Q: What surface does this 66-residue minibinder cover on its target, the Cardinium ribosome maturation factor RimM PRC barrel domain-containing protein?
Target sequence: MPLYPMELFYEAIQKEQYFPVGTFKKPNGINGGITALFLYKIDEAELVKLPALFVEIDNIKVPYSIKNITLTEHKTIIQLDLIQSKNQAYALRNLPLLLPISLRSTLIKSVTPYSFLVDFLVNDLILGKIGKIETIYCIRDQYIVGVRYQDKELLIPYGKPFVISMDKKARAVTIQLPEGYLAAML
Starting binder: MSLEEEILEKYIENAGVPPEKRKAVKEKIKEILKAVERKGLDPEVLEGIKDLNIKFPEIYEIIKKK

Predicted starting complex, target first:
Amino acid sequence: MPLYPMELFYEAIQKEQYFPVGTFKKPNGINGGITALFLYKIDEAELVKLPALFVEIDNIKVPYSIKNITLTEHKTIIQLDLIQSKNQAYALRNLPLLLPISLRSTLIKSVTPYSFLVDFLVNDLILGKIGKIETIYCIRDQYIVGVRYQDKELLIPYGKPFVISMDKKARAVTIQLPEGYLAAML
Amino acid sequence: MSLEEEILEKYIENAGVPPEKRKAVKEKIKEILKAVERKGLDPEVLEGIKDLNIKFPEIYEIIKKK
């Protein structure tokens, strides 16, 4: 039987169980930094100690060693040792950030209290129907809803001044976006 | 030498690791493999993977191309 071109080390990594802790978003800076949004409330002290993470590329879990994780007021910025340019960082955009399942209890402080918002309809006071909430993200002490708008993801902070009201029985959220928000955020 | 070790040596050669580094790379990978089998991908094992990627990036680049 022919052997796959994969090495034993690579195969041992593939046998492990993984979970998505978050999603890579926009490149940050010119030196390969990339922002991330998390699917859970994260223990930030443990996050900054993390030595490596994984990305699935062509059905293969690929390890990426972490150079540094920077926490700002509104962002988590990840610098990977082998991602050194904006173009390289862009290739990770919207891919899940994977970790071995064994790290789940160490890094996750809690699930989001807003998971019930998935599939709620978002309406803007001026623009009308926007779309449905598909994802709830946590970043620092903030929550952000990912809304499917015209086949793209629109990120809306879940809180003042964006959210006007939430009606749980109607499964609807009313928002007021600043002028130009769609053009700037899509 | 086992079949698994023969495969590992071929991978290291195909990755373009200089001959003088091949023994060190092989031993490092074997240590990580044993650690993964015993305790999974805990933080100590992840540190080993980080060290491998920094010191022997040739291995990493071939994985990315696959």

A: It covers a mostly nonpolar surface, running from the target's N-terminal helix, around L8 and F9, across strands bearing F54 and P63 to nearby loops with P51 and L82. All structures and binding effects here are computed estimates that only experiments could confirm.

Q: What does the mutation P57H do in the binder's fourth helix?

A: It underperforms in silico. P57 has no steady target contact, and the histidine mutant cannot be placed reliably. Contacts don't explain this, though proline's rigidity may help shape the start of the helix. The starting binder remains the parent sequence, against which each mutant is compared.

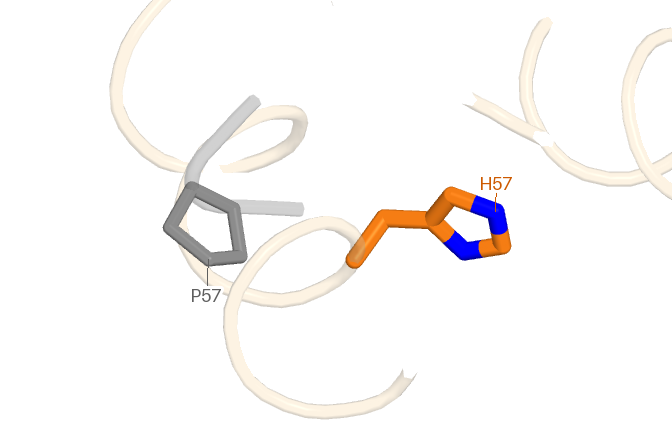
P57H overlaid on the parent pose, with no target residue in range; close-ups show old side chains in gray, new ones in orange and target residues in blue. Only one of the repeated predictions is pictured each time, with dashes for its possible hydrogen bonds; a bond that most other predictions lack is treated as absent in the text.

Q: And Y60F, in the same helix?

A: This mutation is predicted to stabilize the complex greatly and becomes part of the parent sequence. Tyrosine touches target P63 and L82, while phenylalanine keeps P63 and trades L82 for F9. Removing the hydroxyl probably lets the ring settle into a nonpolar site. Elsewhere, binder I7, Y11 and V36 gain contacts with the target's N-terminal helix, while I32 and I49 lose target F9.

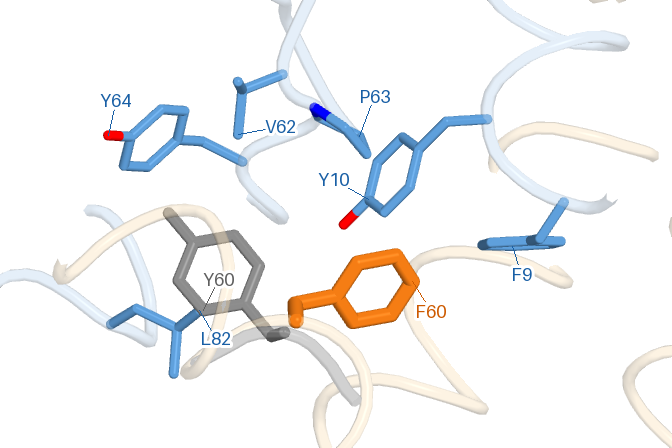
Y60F with target F9, Y10, V62, P63, Y64 and L82.

Q: How does I49M fare in the third helix?

A: It comes out far behind in the prediction. I49 rests against target P63, whereas methionine leaves the binding arrangement uncertain. Both are hydrophobic, so isoleucine's compact, branched shape may be what matters.

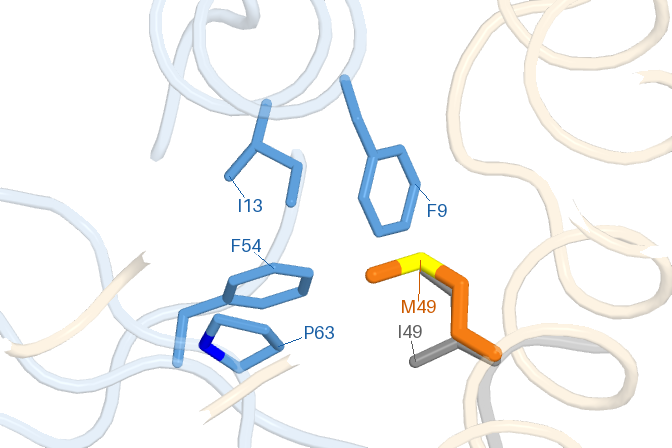
I49M with target F9, I13, F54 and P63.

Q: What about E4R, in the first helix?

A: The mutant underperforms badly in silico. Binder E4 lies against target L8, and with arginine no dependable pose emerges. No salt bridge to the target is lost, so the cause is unclear, though a long, positive side chain may be unwelcome beside that leucine.

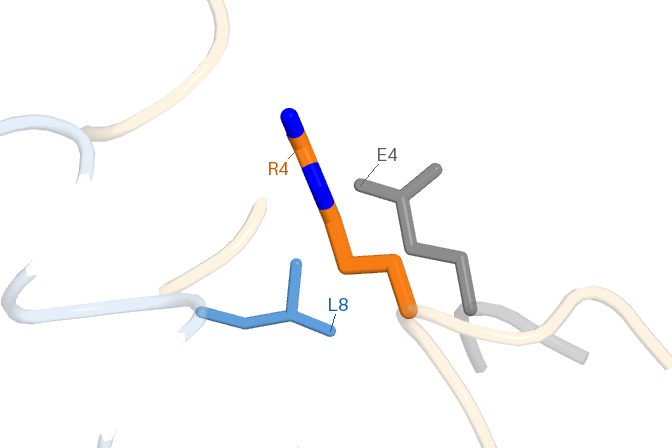
E4R overlaid on the parent pose, with target L8.

Q: What happens with the binder mutation L8Y?

A: It is predicted to destabilize the complex. The leucine has no steady target contact, and tyrosine reaches target P5 and M6. Binder I32 and I59 also gain contacts, but binder I7 loses target L8 and binder Y11 loses target F9. The larger ring may gain its foothold at its neighbors' expense.

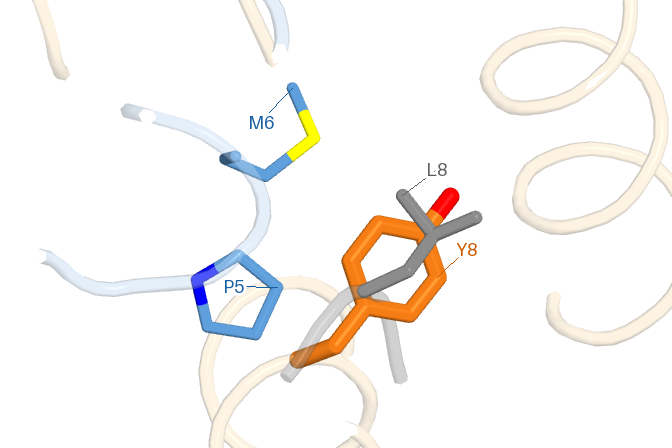
L8Y with target P5 and M6.

Q: And I63D, in the fourth helix?

A: The prediction puts it far behind. I63 nestles against target M6 and Y10, while the aspartate mutant has no well-defined placement. A short, charged side chain is probably a poor partner for those largely nonpolar groups.

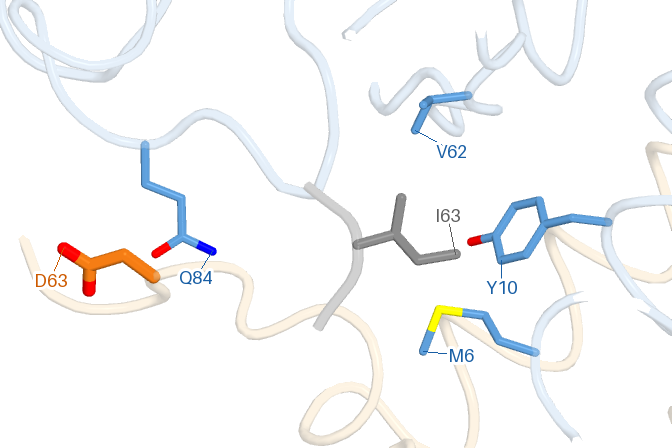
I63D overlaid on the parent pose, with target M6, Y10, V62 and Q84.

Q: Back in the first helix, what does I7M do?

A: It underperforms in silico. Isoleucine touches target L3, P5 and L8; methionine keeps only P5 of these and adds Y4. Binder L8 picks up target P5, but binder Y11 and I29 both lose target F9. The unbranched chain seems to change how the binder sits on the target's N-terminal helix.

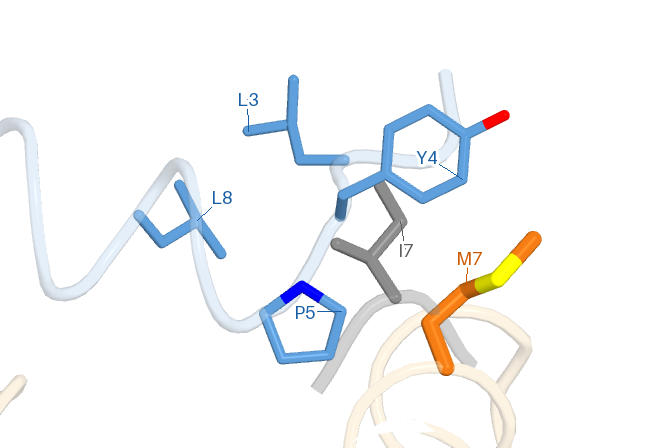
I7M with target L3, Y4, P5 and L8.

Q: How does I63K compare with the parent sequence?

A: It is predicted to destabilize the complex severely. As with aspartate, no reliable arrangement replaces isoleucine's contacts with target M6 and Y10. Since both charges fare poorly, the position probably needs a nonpolar side chain.

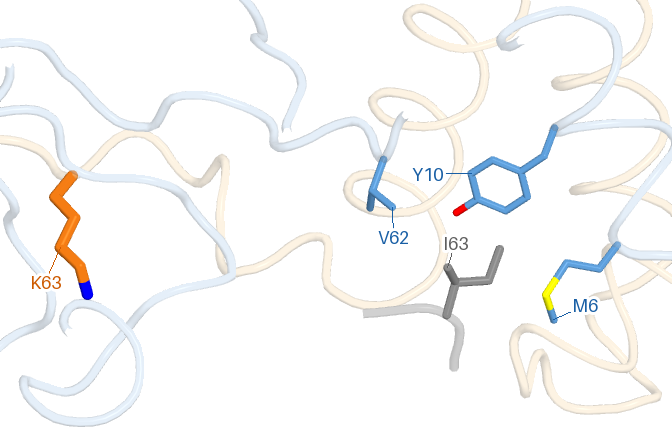
I63K overlaid on the parent pose, with target M6, Y10 and V62.

Q: What about L46T, in the third helix?

A: This mutant comes out far behind in the prediction. L46 leans on target P51 and F54, and with threonine the binder's position is uncertain. Threonine is shorter, more polar and less suited to helices, so it likely covers this hydrophobic patch poorly.

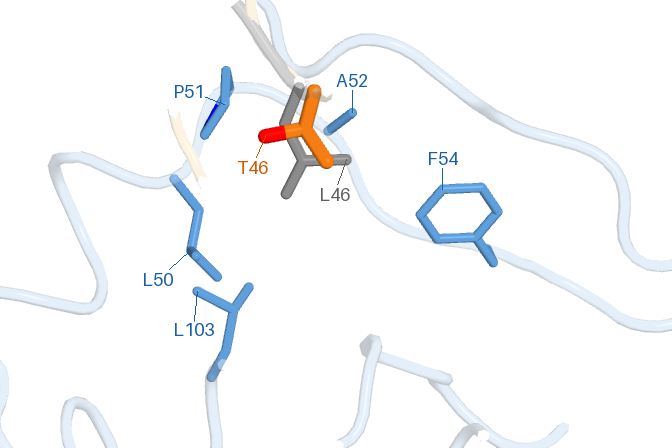
L46T with target L50, P51, A52, F54 and L103.

Q: What does E4M do?

A: It outperforms the parent sequence by a wide margin in silico and is carried forward. Glutamate touches target L8, yet methionine makes no steady target contact. The pose shifts: binder I29 gains target P5 and M6, and binder K30 gains P5, while binder I7 and Y11 lose contacts with that same target helix. The benefit therefore seems indirect. Given the arginine result, a neutral side chain here may favor this seating, though the contacts don't show how.

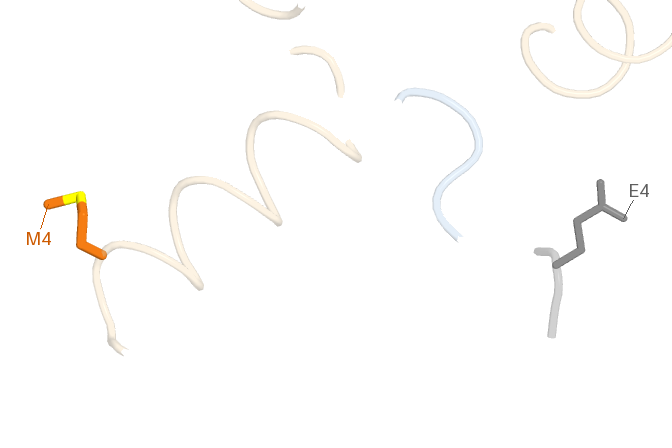
E4M with the earlier binder overlaid on the new pose and no target residue in range.

Q: And L33E, in the second helix?

A: It is predicted to destabilize the complex greatly. L33 touches target L8; glutamate instead meets target Y10 and A12 and hydrogen-bonds to the backbone of E11 and A12. The binder moves, pulling its I29 and K30 away from target P5. The new polar bonds apparently don't make up for the nonpolar contacts lost.

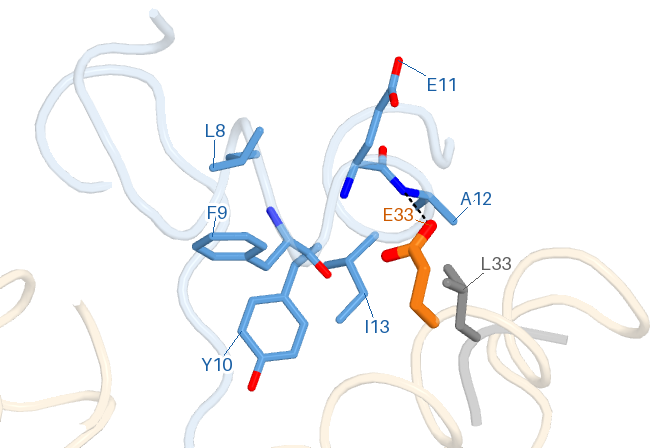
L33E with target L8, F9, Y10, E11, A12 and I13.

Q: How does F60M fare?

A: It underperforms heavily in silico. In the current parent sequence, F60 fits among target F9, Y10, I13, V62 and P63, bridging helix and strand. Methionine yields no trustworthy pose. Together with the tyrosine result, this suggests the site prefers a flat aromatic ring without a polar tip.

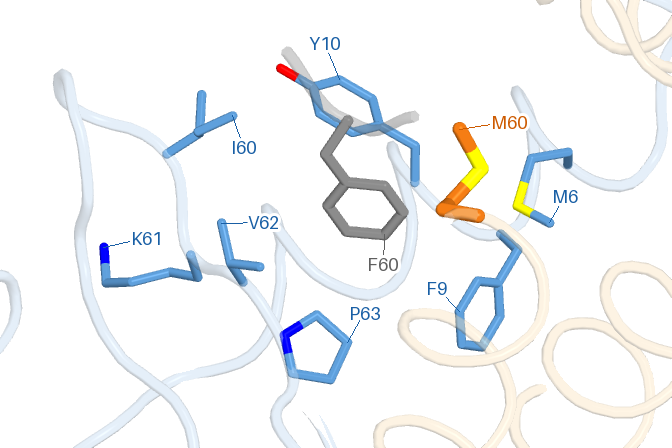
F60M overlaid on the parent pose, with target M6, F9, Y10, V62 and P63.

Q: What about K55L, in the loop before the fourth helix?

A: The mutant lands far behind in the prediction. K55 only grazes target L82, and the leucine version cannot be positioned reliably. So slight a contact doesn't explain the result; the loop may simply need a polar residue facing water.

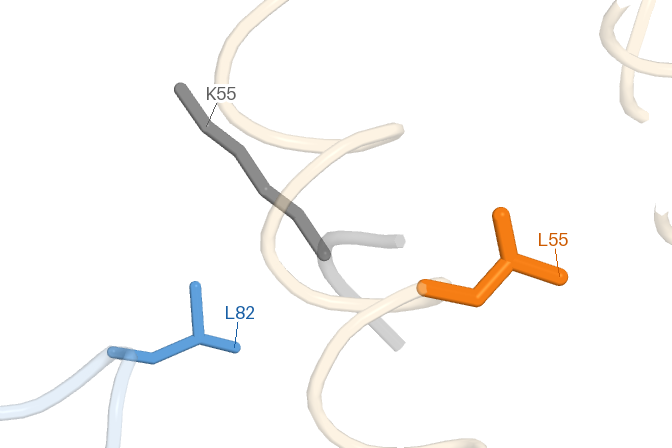
K55L overlaid on the parent pose, with target L82.

Q: And its neighbor, with F56L?

A: A large destabilization of the complex is predicted. F56 spans target M6, F9 and P63, while leucine leaves the pose unresolved. Leucine is hydrophobic too, but may lack the breadth to connect these residues.

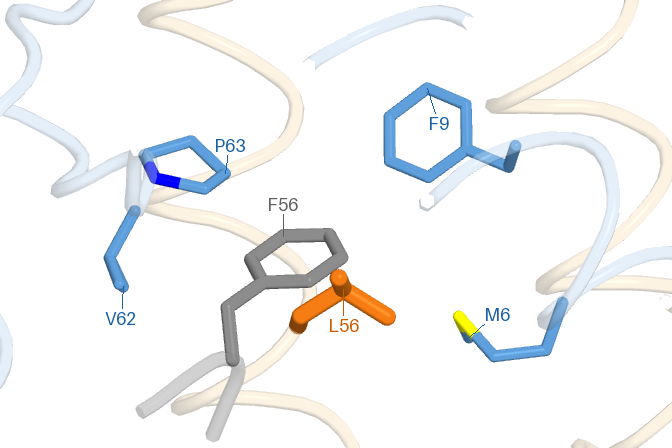
F56L overlaid on the parent pose, with target M6, F9, V62 and P63.

Q: What does L41M do, in the loop after the second helix?

A: It comes out far behind in the prediction. L41 tucks among target I13, E16, Y18, F54 and P100, and methionine gives no convincing placement. The two are similar in size, so this pocket probably favors leucine's branched shape.

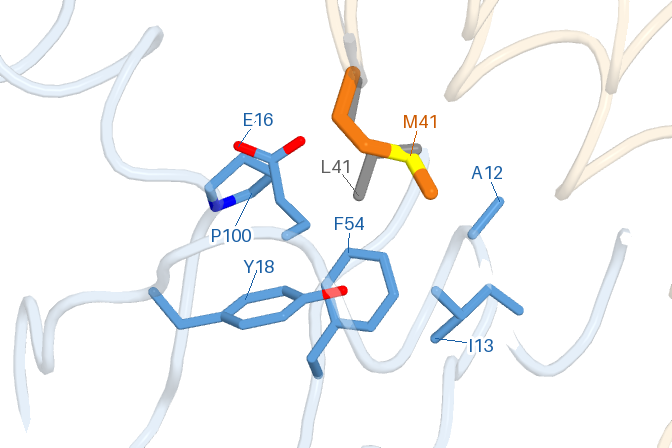
L41M with target I13, E16, Y18, F54 and P100.

Q: How about E47D, in the third helix?

A: In silico it underperforms by a wide margin. Both acids touch target P51, but the pose changes. Binder I29 and K30 lose target P5, while binder M4 and I7 meet target L8. The local contact doesn't explain this, though aspartate's weaker preference for helices could contribute.

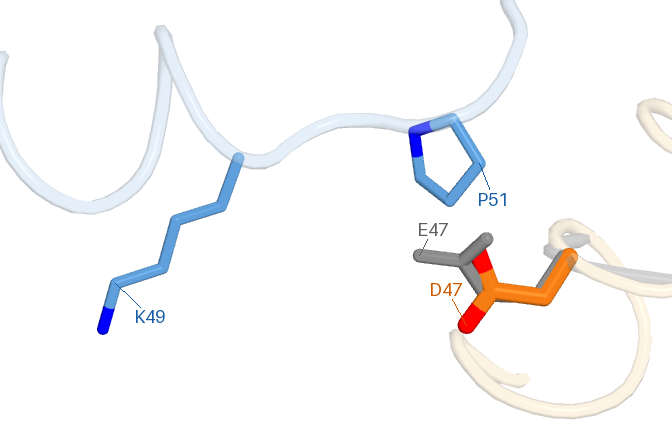
E47D with target K49 and P51.

Q: What happens with V36A, in the second helix?

A: It is predicted to destabilize the complex strongly. V36 just brushes target A12, yet with alanine the binder's placement becomes doubtful. That contact hardly accounts for the effect; valine's bulk may instead support the binder's own fold.

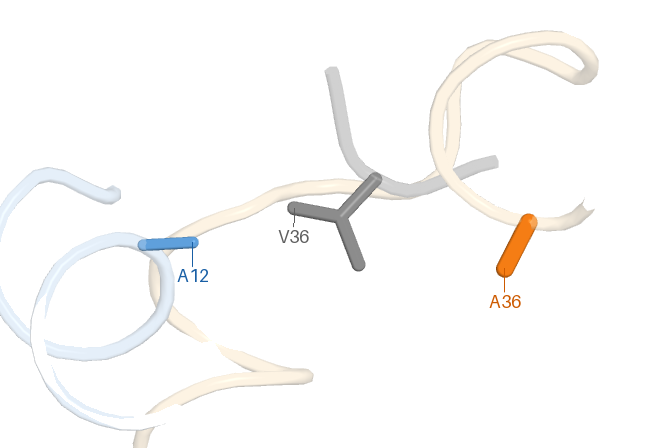
V36A overlaid on the parent pose, with target A12.

Q: And K66D, at the binder's C-terminus?

A: The prediction places it far behind. K66 forms a salt bridge with target E7, whereas aspartate has no steady target contact. The binder shifts, and its I29 and K30 again lose target P5. Reversing the charge likely turns an attraction into a repulsion.

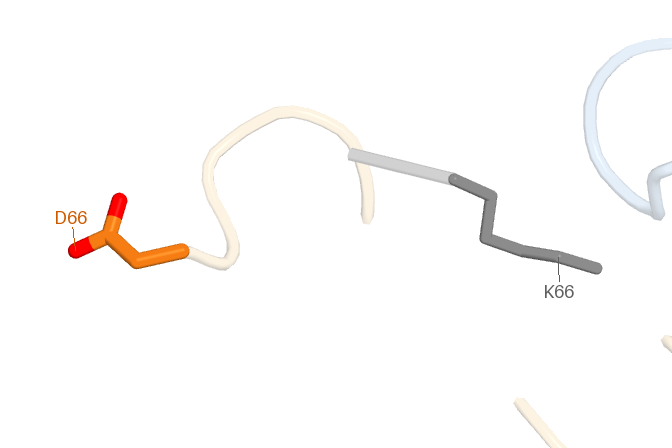
K66D with the earlier binder overlaid on the new pose and no target residue in range.

Q: Which design is best overall?

A: The one carrying Y60F and E4M, which far outperforms the starting binder in silico and has a confidently modelled interface.
Final binder: MSLMEEILEKYIENAGVPPEKRKAVKEKIKEILKAVERKGLDPEVLEGIKDLNIKFPEIFEIIKKK

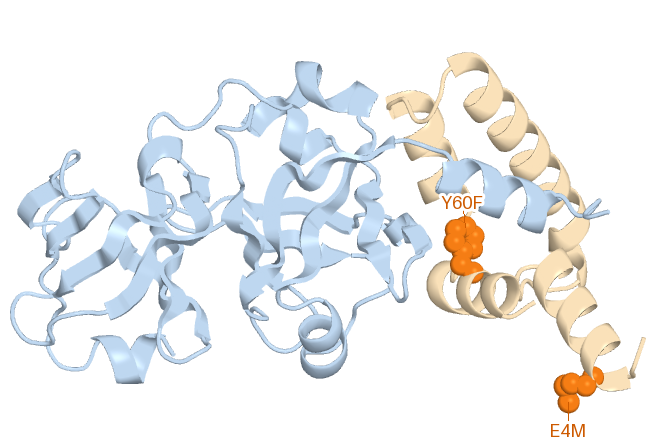
The final complex, with the target pale blue, the binder pale orange and the side chains changed by E4M and Y60F as orange spheres.

Q: What does this target want from a binder?

A: The predictions favor closely fitted nonpolar side chains. Aromatic binder F56 and F60 bridge the target's N-terminal helix and the strand around P63. Branched binder L41 and L46 cover the patch around target F54, while binder I29, L33, I49 and I63 line the N-terminal helix.

At the edges, the predictions favor binder K66 opposite target E7, and methionine over either charged residue tried at binder position 4. Binder K50 also bonds to target D81 and the backbone of target I66, though no mutant tests it.

They disfavor charges at binder positions 33 and 63, a hydroxyl on the ring at 60, smaller residues at 36, 46, 47 and 56, and methionine at 7, 41, 49 or 60. Even binder K55 and P57, with little or no target contact when mutated, appear worth keeping.